Target, a Cro/CI family transcriptional regulator from Bacillaceae: MDKKTVLLLNVEEHLKRMGWTQKELAKRLGKSKDYVSTLKRAKHINLEVAGKLMDVFDLNSLDELFLVAKVDDKNKEK

Starting binder, a nanobody: DVQLVESGGGLVQPGGSLRLSCAYSGSNFRVLYVDWYRQAPGKERELVAGIDFPADDYADSTNYADSVKGRFTISRDSAKNTVYLQMNSLKPEDTAVYYCNALVKIRGIRYLYWGQGTQVTVSS

Predicted structure:
């Protein structure tokens, strides 16, 4: 079984925990709501953005920013 | 295992409409979210729209790429295990293969599944 491990950005669980909308997160990041919508599904994130998210969500461990998932490579493009 | 099957693609004139369907099936799974992506020839696959499946009574959360806002609507019918992408005011630049992508949970493990894609062609 050729399943790969992928990391997903864990924005939604922290929004729920904080009781925030995407608009509230955007406000705290100094970004648009559209930016946050894209961020929720981002495949790439720079370390400065990761650090800001940790500050905004009051996180102490980098692993709290990510979810681990498995993906089947059979139908993948890229 | 979970299967995703897209349908509803086709050839349409600019300004036209199409509705894509992503039917998901399997046993003992829970959907966490479903996204639509698209990929035009020679381009990277890009997110078009997404819908989160919150637990309990919480309302669904949706998100859209800037290029499709106001024209595309993502929705779901959980009784039919299907997510829809309603595409209105179609433009030639919307031409692409459209893929559904689902994050599901099976016995505590998250799995990301992709459909095989459905072609959408917008041309005169």
């Amino acid at each position: 079984m050729d399943k790969k491990t992928v990391l997903l950005l864990n924005v939604e669980e922290h929004l729920k925990r904080m009781g925030w909308t995407q608009k509230e997160l955007a406000k705290r990041l100094g970004k648009s709501k559209d930016y946050v919508s894209t961020l929720k599904r981002a495949k790439h994130i720079n370390l400065e953005v990761a650090g800001k998210l940790m500050d905004v969500f009051d996180l102490n461990s980098l692993d709290e920013l990510f979810l681990v998932a498995k993906v089947d490579d059979k139908n993948k493009e890229k | 295992d979970v299967q995703l099957v897209e349908s509803g693609g086709g050839l349409v004139q600019p300004g036209g409409s199409l509705r894509l369907s992503c039917a998901y099936s399997g046993s003992n799974f829970r959907v966490l979210y479903v996204d639509w992506y698209r990929q035009a020839p020679g381009k990277e696959r890009e997110l078009v729209a997404g819908i989160d499946f919150p637990a309990d009574d919480y309302a669904d959360s949706t998100n859209y790429a800037d290029s499709v806002k106001g024209r595309f609507t993502i929705s779901r019918d959980s009784a039919k295990n299907t997510v829809y992408l309603q595409m209105n005011s179609l433009k030639p630049e919307d031409t692409a293969v459209y893929y559904c992508n689902a994050l599901v949970k099976i016995r505590g493990i998250r799995y990301l599944y992709w459909g095989q894609g459905t072609q959408v062609t917008v041309s005169s």

The site has a helical part and a strand part. On the helices, target Lys40 and Arg41 meet the binder's CDR1 and CDR2 loops, with target Glu12 nearby. On the strands, the binder's CDR3 loop pairs with the backbone of target Lys70 and rests against nonpolar target residues Leu8, Leu67 and Ala69.

All structures and effects on binding described here come from computer prediction, not from laboratory measurement. Numbering runs sequentially along each chain rather than by an antibody scheme. Every mutation is made in the binder, and each mutant is compared with its parent, the best design so far.

## Mutant 1

Q: Binder Tyr33 lies against target Arg41, and binder Leu112 forms a backbone hydrogen bond with target Lys70. What do Y33F and L112I do?

A: The mutant is about as likely to bind, by the model, so the parent stays. Phe33 still meets target Arg41, suggesting that the hydroxyl is dispensable. Ile112 keeps the backbone bond and adds nonpolar contact with target Val6, Ala69 and Val71, without evident benefit.

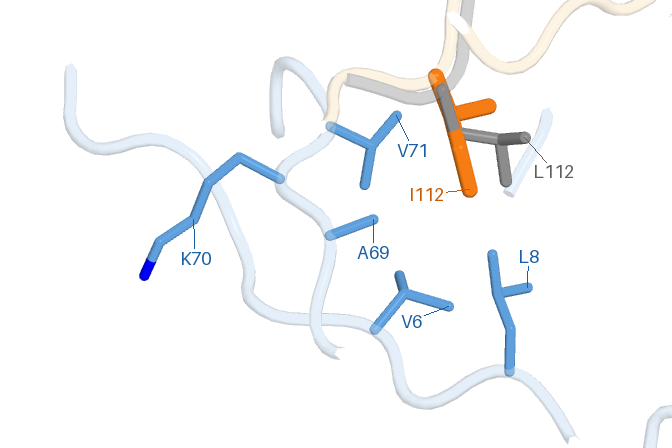
L112I near target Val6, Ala69 and Val71, with the old side chain gray, the new one orange and target residues blue. These views use one predicted model apiece and draw its polar contacts as dashes; the discussion ignores those that don't recur across predictions.

## Mutant 2

Q: Y33F again removes the hydroxyl beside target Arg41, while P54L replaces a CDR2 proline that has no lasting contact. Does the pair help?

A: The calculation has no preference, and neither mutation is kept. Phe33 touches target Leu8 as well as Arg41, and Leu54 reaches target Glu12. A nonpolar side chain probably gains little from a charged neighbor.

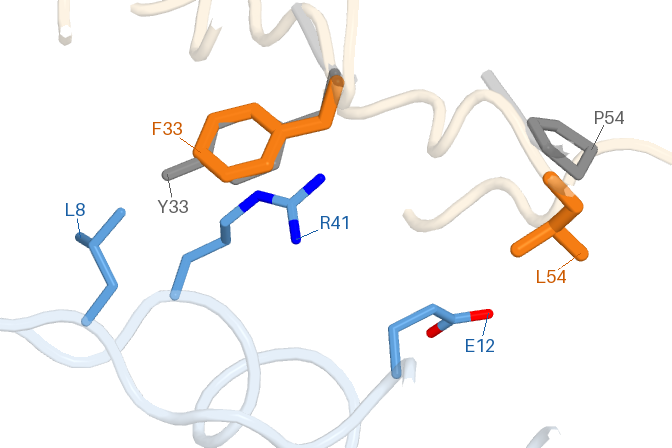
Y33F and P54L with target Leu8, Glu12 and Arg41.

## Mutant 3

Q: Binder Tyr33, Asp35 and Asp52 gather around target Arg41, both acids forming salt bridges, while Leu112 bonds to the backbone of target Lys70. How do Y33R, D35G, D52K and L112Y fare?

A: They are strongly disfavored by the calculation and dropped. No reliable binding pose emerges. Removing the acids and setting positive charges opposite target Lys40 and Arg41 plausibly turns attraction into repulsion.

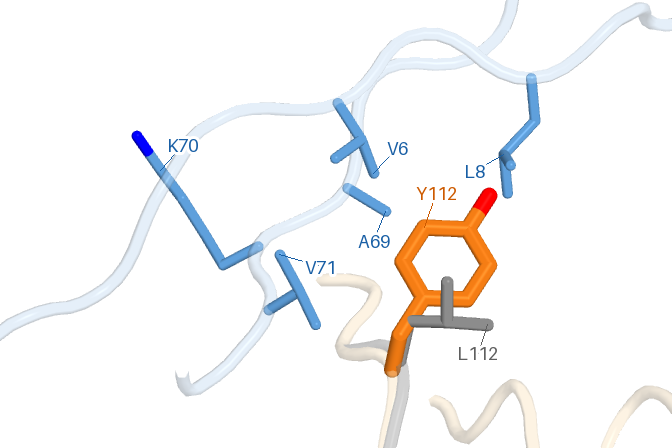
L112Y overlaid on the parent's pose, near target Val6, Ala69 and Val71.

## Mutant 4

Q: Binder Gly50 grazes target Arg41, and Tyr58 has no regular partner. In CDR3, Arg110 forms a salt bridge with target Glu13, and Tyr111 leans on target Lys3 and Lys70. What follows from G50K, Y58K, R110K and Y111E?

A: Binding becomes far less likely, by the model, and the parent stands. The mutant cannot be placed with confidence. Lys50 may crowd and repel target Arg41, though losing the ring at binder position 111 could also matter.

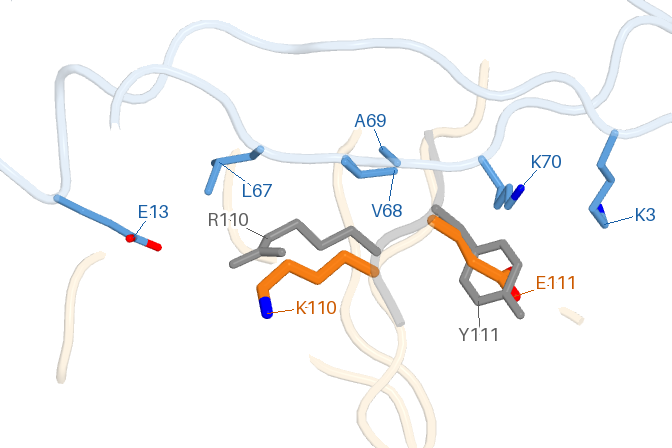
R110K and Y111E overlaid on the parent's pose, near target Lys3, Glu13 and Lys70.

## Mutant 5

Q: D35Q and D52H replace the acids paired with target Arg41, and A55Y enlarges a residue just within reach of target Lys16. Can these polar side chains serve?

A: The calculation heavily disfavors them, finding no dependable pose, so they are discarded. Glutamine and histidine can form hydrogen bonds but lack the negative charge that this patch appears to need.

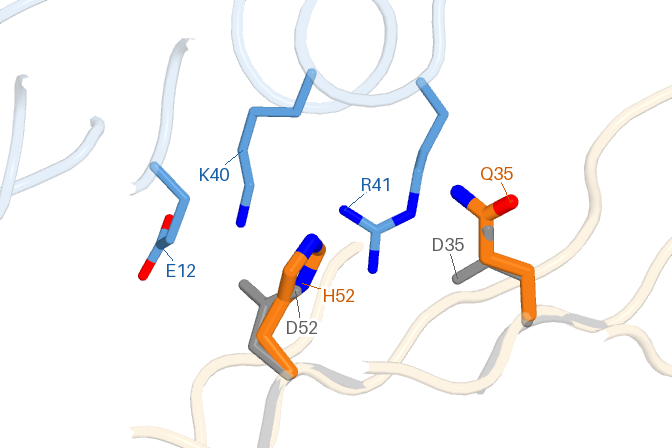
D52H and D35Q overlaid on the parent's pose, with target Glu12, Lys40 and Arg41.

## Mutant 6

Q: Binder Ala55 brushes target Lys16, Arg110 pairs with target Glu13, and Leu112 bonds to target Lys70. What comes of A55D, R110Y and L112I?

A: By the model, the likelihood of binding hardly moves, and the parent remains. In a shifted pose, Asp55 forms a salt bridge with target Lys16, Tyr110 hydrogen-bonds to target Glu13, and Ile112 extends the backbone pairing to target Asp72. These gains may be offset by the loss of Arg110's salt bridge and of binder Leu47's contact with target Arg41.

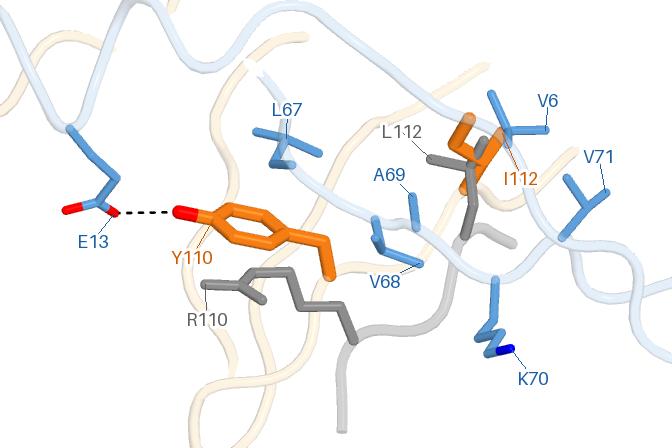
R110Y and L112I with target Val6, Glu13 and Leu67 through Val71.

## Mutant 7

Q: Y33E, D35Q and D52F rearrange the charges and rings touching target Arg41, and I51T alters a residue that only skims it. How does this arrangement compare?

A: It is much less likely to bind, by the model, and is set aside. With the pose uncertain, one can only infer that an acid at binder position 33 does not make up for those removed from 35 and 52.

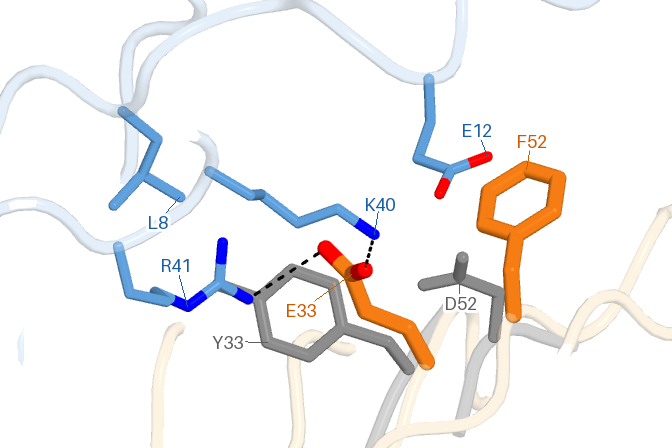
D52F and Y33E with target Leu8, Glu12, Lys40 and Arg41.

## Mutant 8

Q: D35E and R110K preserve the charges facing target Arg41 and Glu13, respectively. A55L adds bulk near target Lys16, as does L112F at the backbone pairing with target Lys70. What is the effect?

A: The mutant is sharply disfavored by the calculation and is not kept. It has no trustworthy pose despite unchanged charges, so shape probably matters too: Glu35 may be too long, or Phe112 too large.

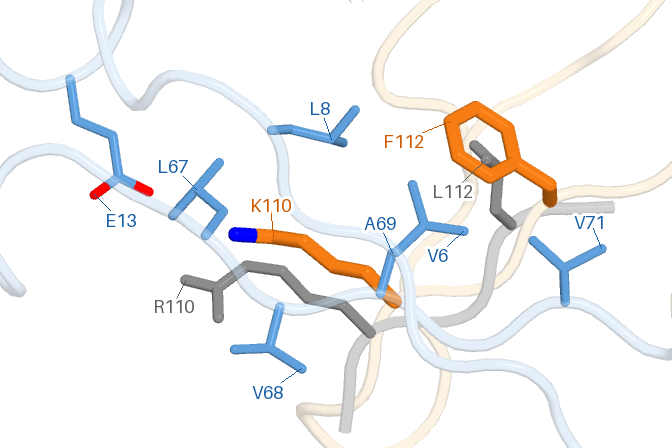
R110K and L112F with target Val6, Leu8, Glu13 and Ala69.

## Mutant 9

Q: Binder Asp35 forms a salt bridge with target Arg41, and binder Gly50 sits at that arginine's fringe. What happens with D35I and G50K?

A: The model makes binding far less likely and settles on no clear pose, so the parent stays. Losing an acid while adding a lysine probably leaves an inhospitable spot for target Arg41.

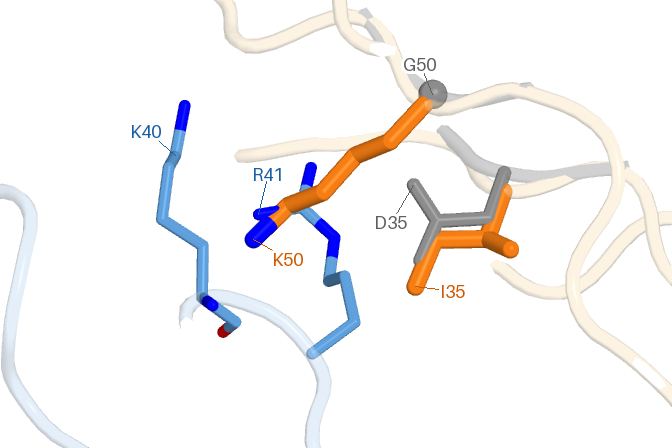
D35I and G50K overlaid on the parent's pose, beside target Lys40 and Arg41.

## Mutant 10

Q: D35I, opposite target Arg41, now comes with L103G, Y111L and L112F. In the parent, Leu103 touches target Leu8, while Tyr111 and Leu112 both meet target Lys70. How does this set do?

A: It is strongly disfavored by the calculation and left behind. No credible complex is predicted, perhaps because both parts of the interface suffer: CDR1 loses its salt bridge, and CDR3 loses packing surface at 103 and 111.

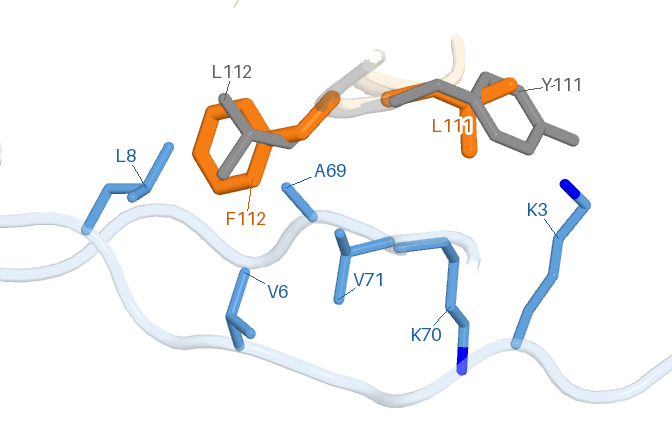
L112F and Y111L overlaid on the parent's pose, near target Lys3, Val6 and Lys70.

## Mutant 11

Q: Y33F, D35Q and I51N change residues around target Arg41, and Y111E puts an acid where a ring meets target Lys3 and Lys70. What does the calculation make of them?

A: It disfavors them by a wide margin, and none is retained. The pose is unresolved. Since Y33F is tolerated elsewhere, suspicion falls on the other mutations, especially the loss of binder Asp35.

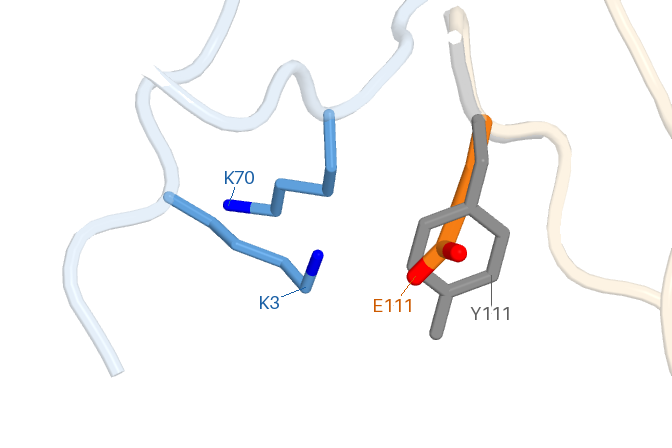
Y111E overlaid on the parent's pose, with target Lys3 and Lys70.

## Mutant 12

Q: Binder Tyr33 touches target Arg41, Leu103 touches target Leu8, and Tyr111 touches target Lys3 and Lys70, while binder Tyr58 has no consistent contact. What about Y33F, Y58H, L103I and Y111W?

A: This mutant is less likely to bind, by the model, so the parent holds. The old partners remain, Phe33 adds target Leu8, Trp111 adds target Asp72, and His58 stays unengaged. The contacts do not explain the decline.

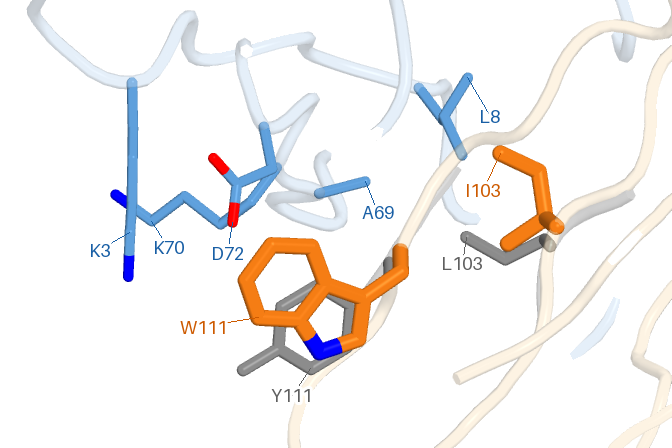
Y111W and L103I with target Lys3, Leu8, Lys70 and Asp72.

## Mutant 13

Q: Y33F, A55D and R110Y act beside target Arg41, Lys16 and Glu13, respectively. Does combining them matter?

A: The calculation rates the mutant about level with the parent, which stays. Phe33 adds target Leu8, and Tyr110 keeps the strand contacts. Asp55 gains a salt bridge to target Lys16 as the one to target Glu13 disappears, possibly an even trade.

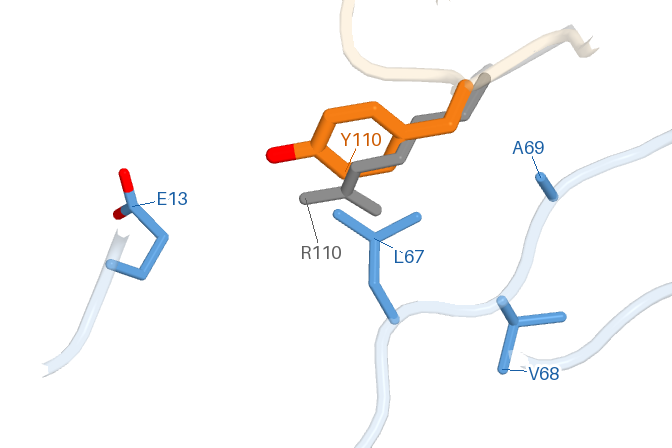
R110Y with target Glu13, Leu67, Val68 and Ala69.

## Mutant 14

Q: L32D changes a CDR1 residue with no stable contact. It joins Y33F, R110Y and L112I, at positions facing target Arg41, Glu13 and Lys70. What results?

A: The mutant is favored by the calculation and becomes the parent. The pose shifts, with Phe33 against target Lys40 and Arg41, Tyr110 hydrogen-bonded to target Glu13, and Ile112 against target Val6, Ala69 and Val71. Binder Arg30 and Lys105 now form salt bridges with target Glu13, and binder Asp52 and Asp66 no longer sit close to target acids.

Asp32, the only mutation not seen before, scarcely reaches target Glu12. It may act indirectly, but the gain can be assigned only to the combination.

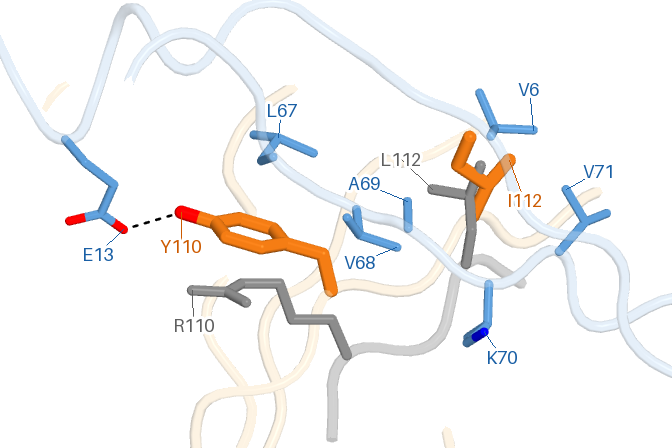
R110Y and L112I beside target Val6, Glu13, Leu67, Ala69 and Val71.

## Mutant 15

Q: In this parent's CDR2, Pro54 and Ala55 lightly touch target Glu12, Ala55 also grazes target Lys16, and Tyr58 lacks a steady partner. What do P54L, A55D and Y58E bring?

A: Binding is more likely, by the model, and all three are carried forward. Glu58 forms a salt bridge with target Lys33, touches target Thr21 and hydrogen-bonds to the backbone of target Gln22 and Lys23. Leu54 rests on target Gln22, and the backbone of binder Ala59 bonds to target Lys33. This new foothold plausibly outweighs placing Asp55 near the like charge of target Glu12.

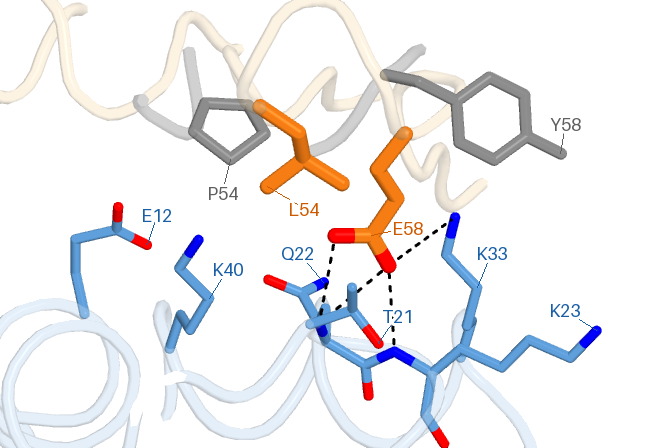
Y58E and P54L with target Thr21, Gln22, Lys23 and Lys33.

## Mutant 16

Q: Binder Arg30 pairs with target Glu13, Asp32 skims target Glu12, and Leu103 touches target Leu8. Binder Asp52 bridges target Lys40 and Arg41 and hydrogen-bonds to target Gln22 and Ser37. How do R30Y, D32R, D52E and L103I fare?

A: The calculation strongly disfavors them, so the parent is unchanged. In an altered pose, Glu52 keeps target Lys40 and Gln22 but loses Arg41 and Ser37, and it approaches target Glu12. Tyr30 disengages and Glu58 loses some contacts, while Arg32 and Ile103 keep the old neighbors. The longer acid may fit poorly, although its effect is not isolated.

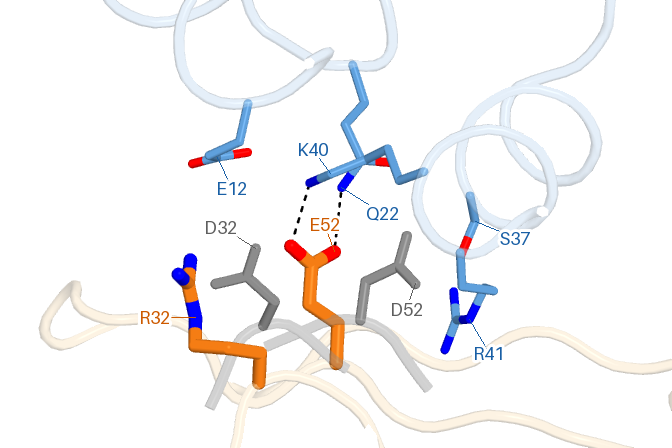
D52E and D32R with target Glu12, Gln22, Ser37, Lys40 and Arg41.

## Mutant 17

Q: Binder Arg30 pairs with target Glu13 but lies near positive target Lys16, and Leu54 rests on target Gln22. What do R30I and L54Q change?

A: The mutant is neither more nor less likely to bind, by the model, and is not adopted. Neither new residue holds a contact, and binder Glu58 loses its hydrogen bonds to the target backbone. A new salt bridge from binder Asp32 to target Lys40, with less repulsion at target Lys16, may compensate.

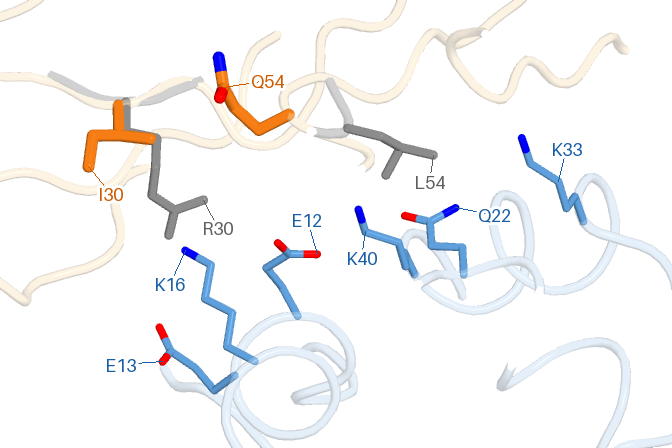
L54Q and R30I with target Glu13, Lys16, Gln22 and Lys40.

## Mutant 18

Q: Neither Phe29 in CDR1 nor Ile106 in CDR3 keeps up contact with the target. Do F29I and I106L make a difference?

A: The pair is favored by the calculation and kept. Both new residues remain off the interface, while binder Arg30 gains packing against target Lys16 and binder Asp52 loses packing against target Lys40. These contacts do not explain the gain, which might reflect how the loops settle.

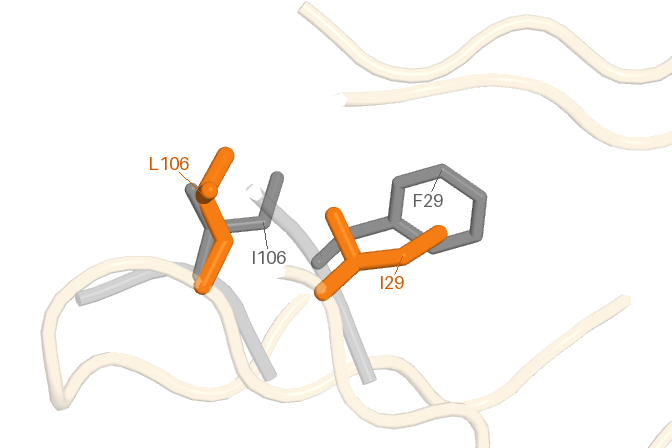
F29I and I106L, with no target residue near enough to draw.

## What the target wants

Mutant 18 is the best design overall: DVQLVESGGGLVQPGGSLRLSCAYSGSNIRVDFVDWYRQAPGKERELVAGIDFLDDDEADSTNYADSVKGRFTISRDSAKNTVYLQMNSLKPEDTAVYYCNALVKLRGIYYIYWGQGTQVTVSS

It carries F29I, L32D, Y33F, P54L, A55D, Y58E, I106L, R110Y and L112I. By the model it is far more likely to bind than the starting nanobody, although confidence in its predicted interface is moderate.

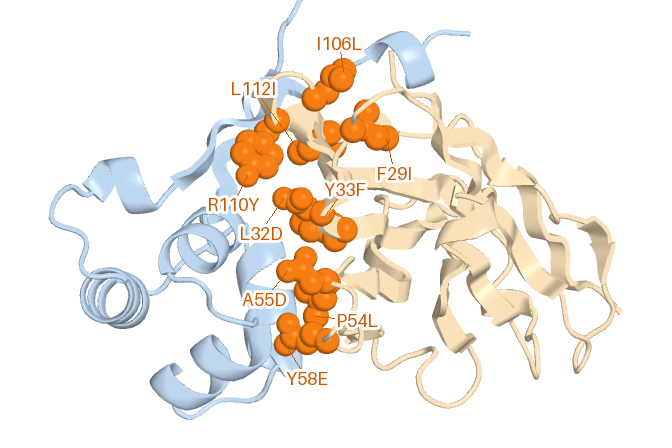
The final complex, with the target pale blue, the binder pale orange and side chains that differ from the start as orange spheres.

On the helices, the predictions favor short acids at binder positions 35 and 52, facing the positive patch of target Lys40 and Arg41, with an aromatic ring alongside at binder position 33. They also favor a CDR2 in which Glu58 reaches target Lys33 and the backbone of target Gln22 and Lys23.

On the strands, they favor backbone pairing through binder positions 110 and 112, supported by nonpolar or aromatic side chains: binder Leu103, Tyr110, Tyr111 and Ile112. Neighboring target Glu13 takes positive or hydrogen-bonding partners, here binder Arg30, Lys105 and Tyr110, though Arg30 appears replaceable.

The predictions argue against replacing binder Asp35 or Asp52, even with glutamate, and against lysine at 50, loss of the tyrosine at 111 or an aromatic ring at 112. Each of these preferences is inferred from mutations made in groups, so it may depend on the residues around it.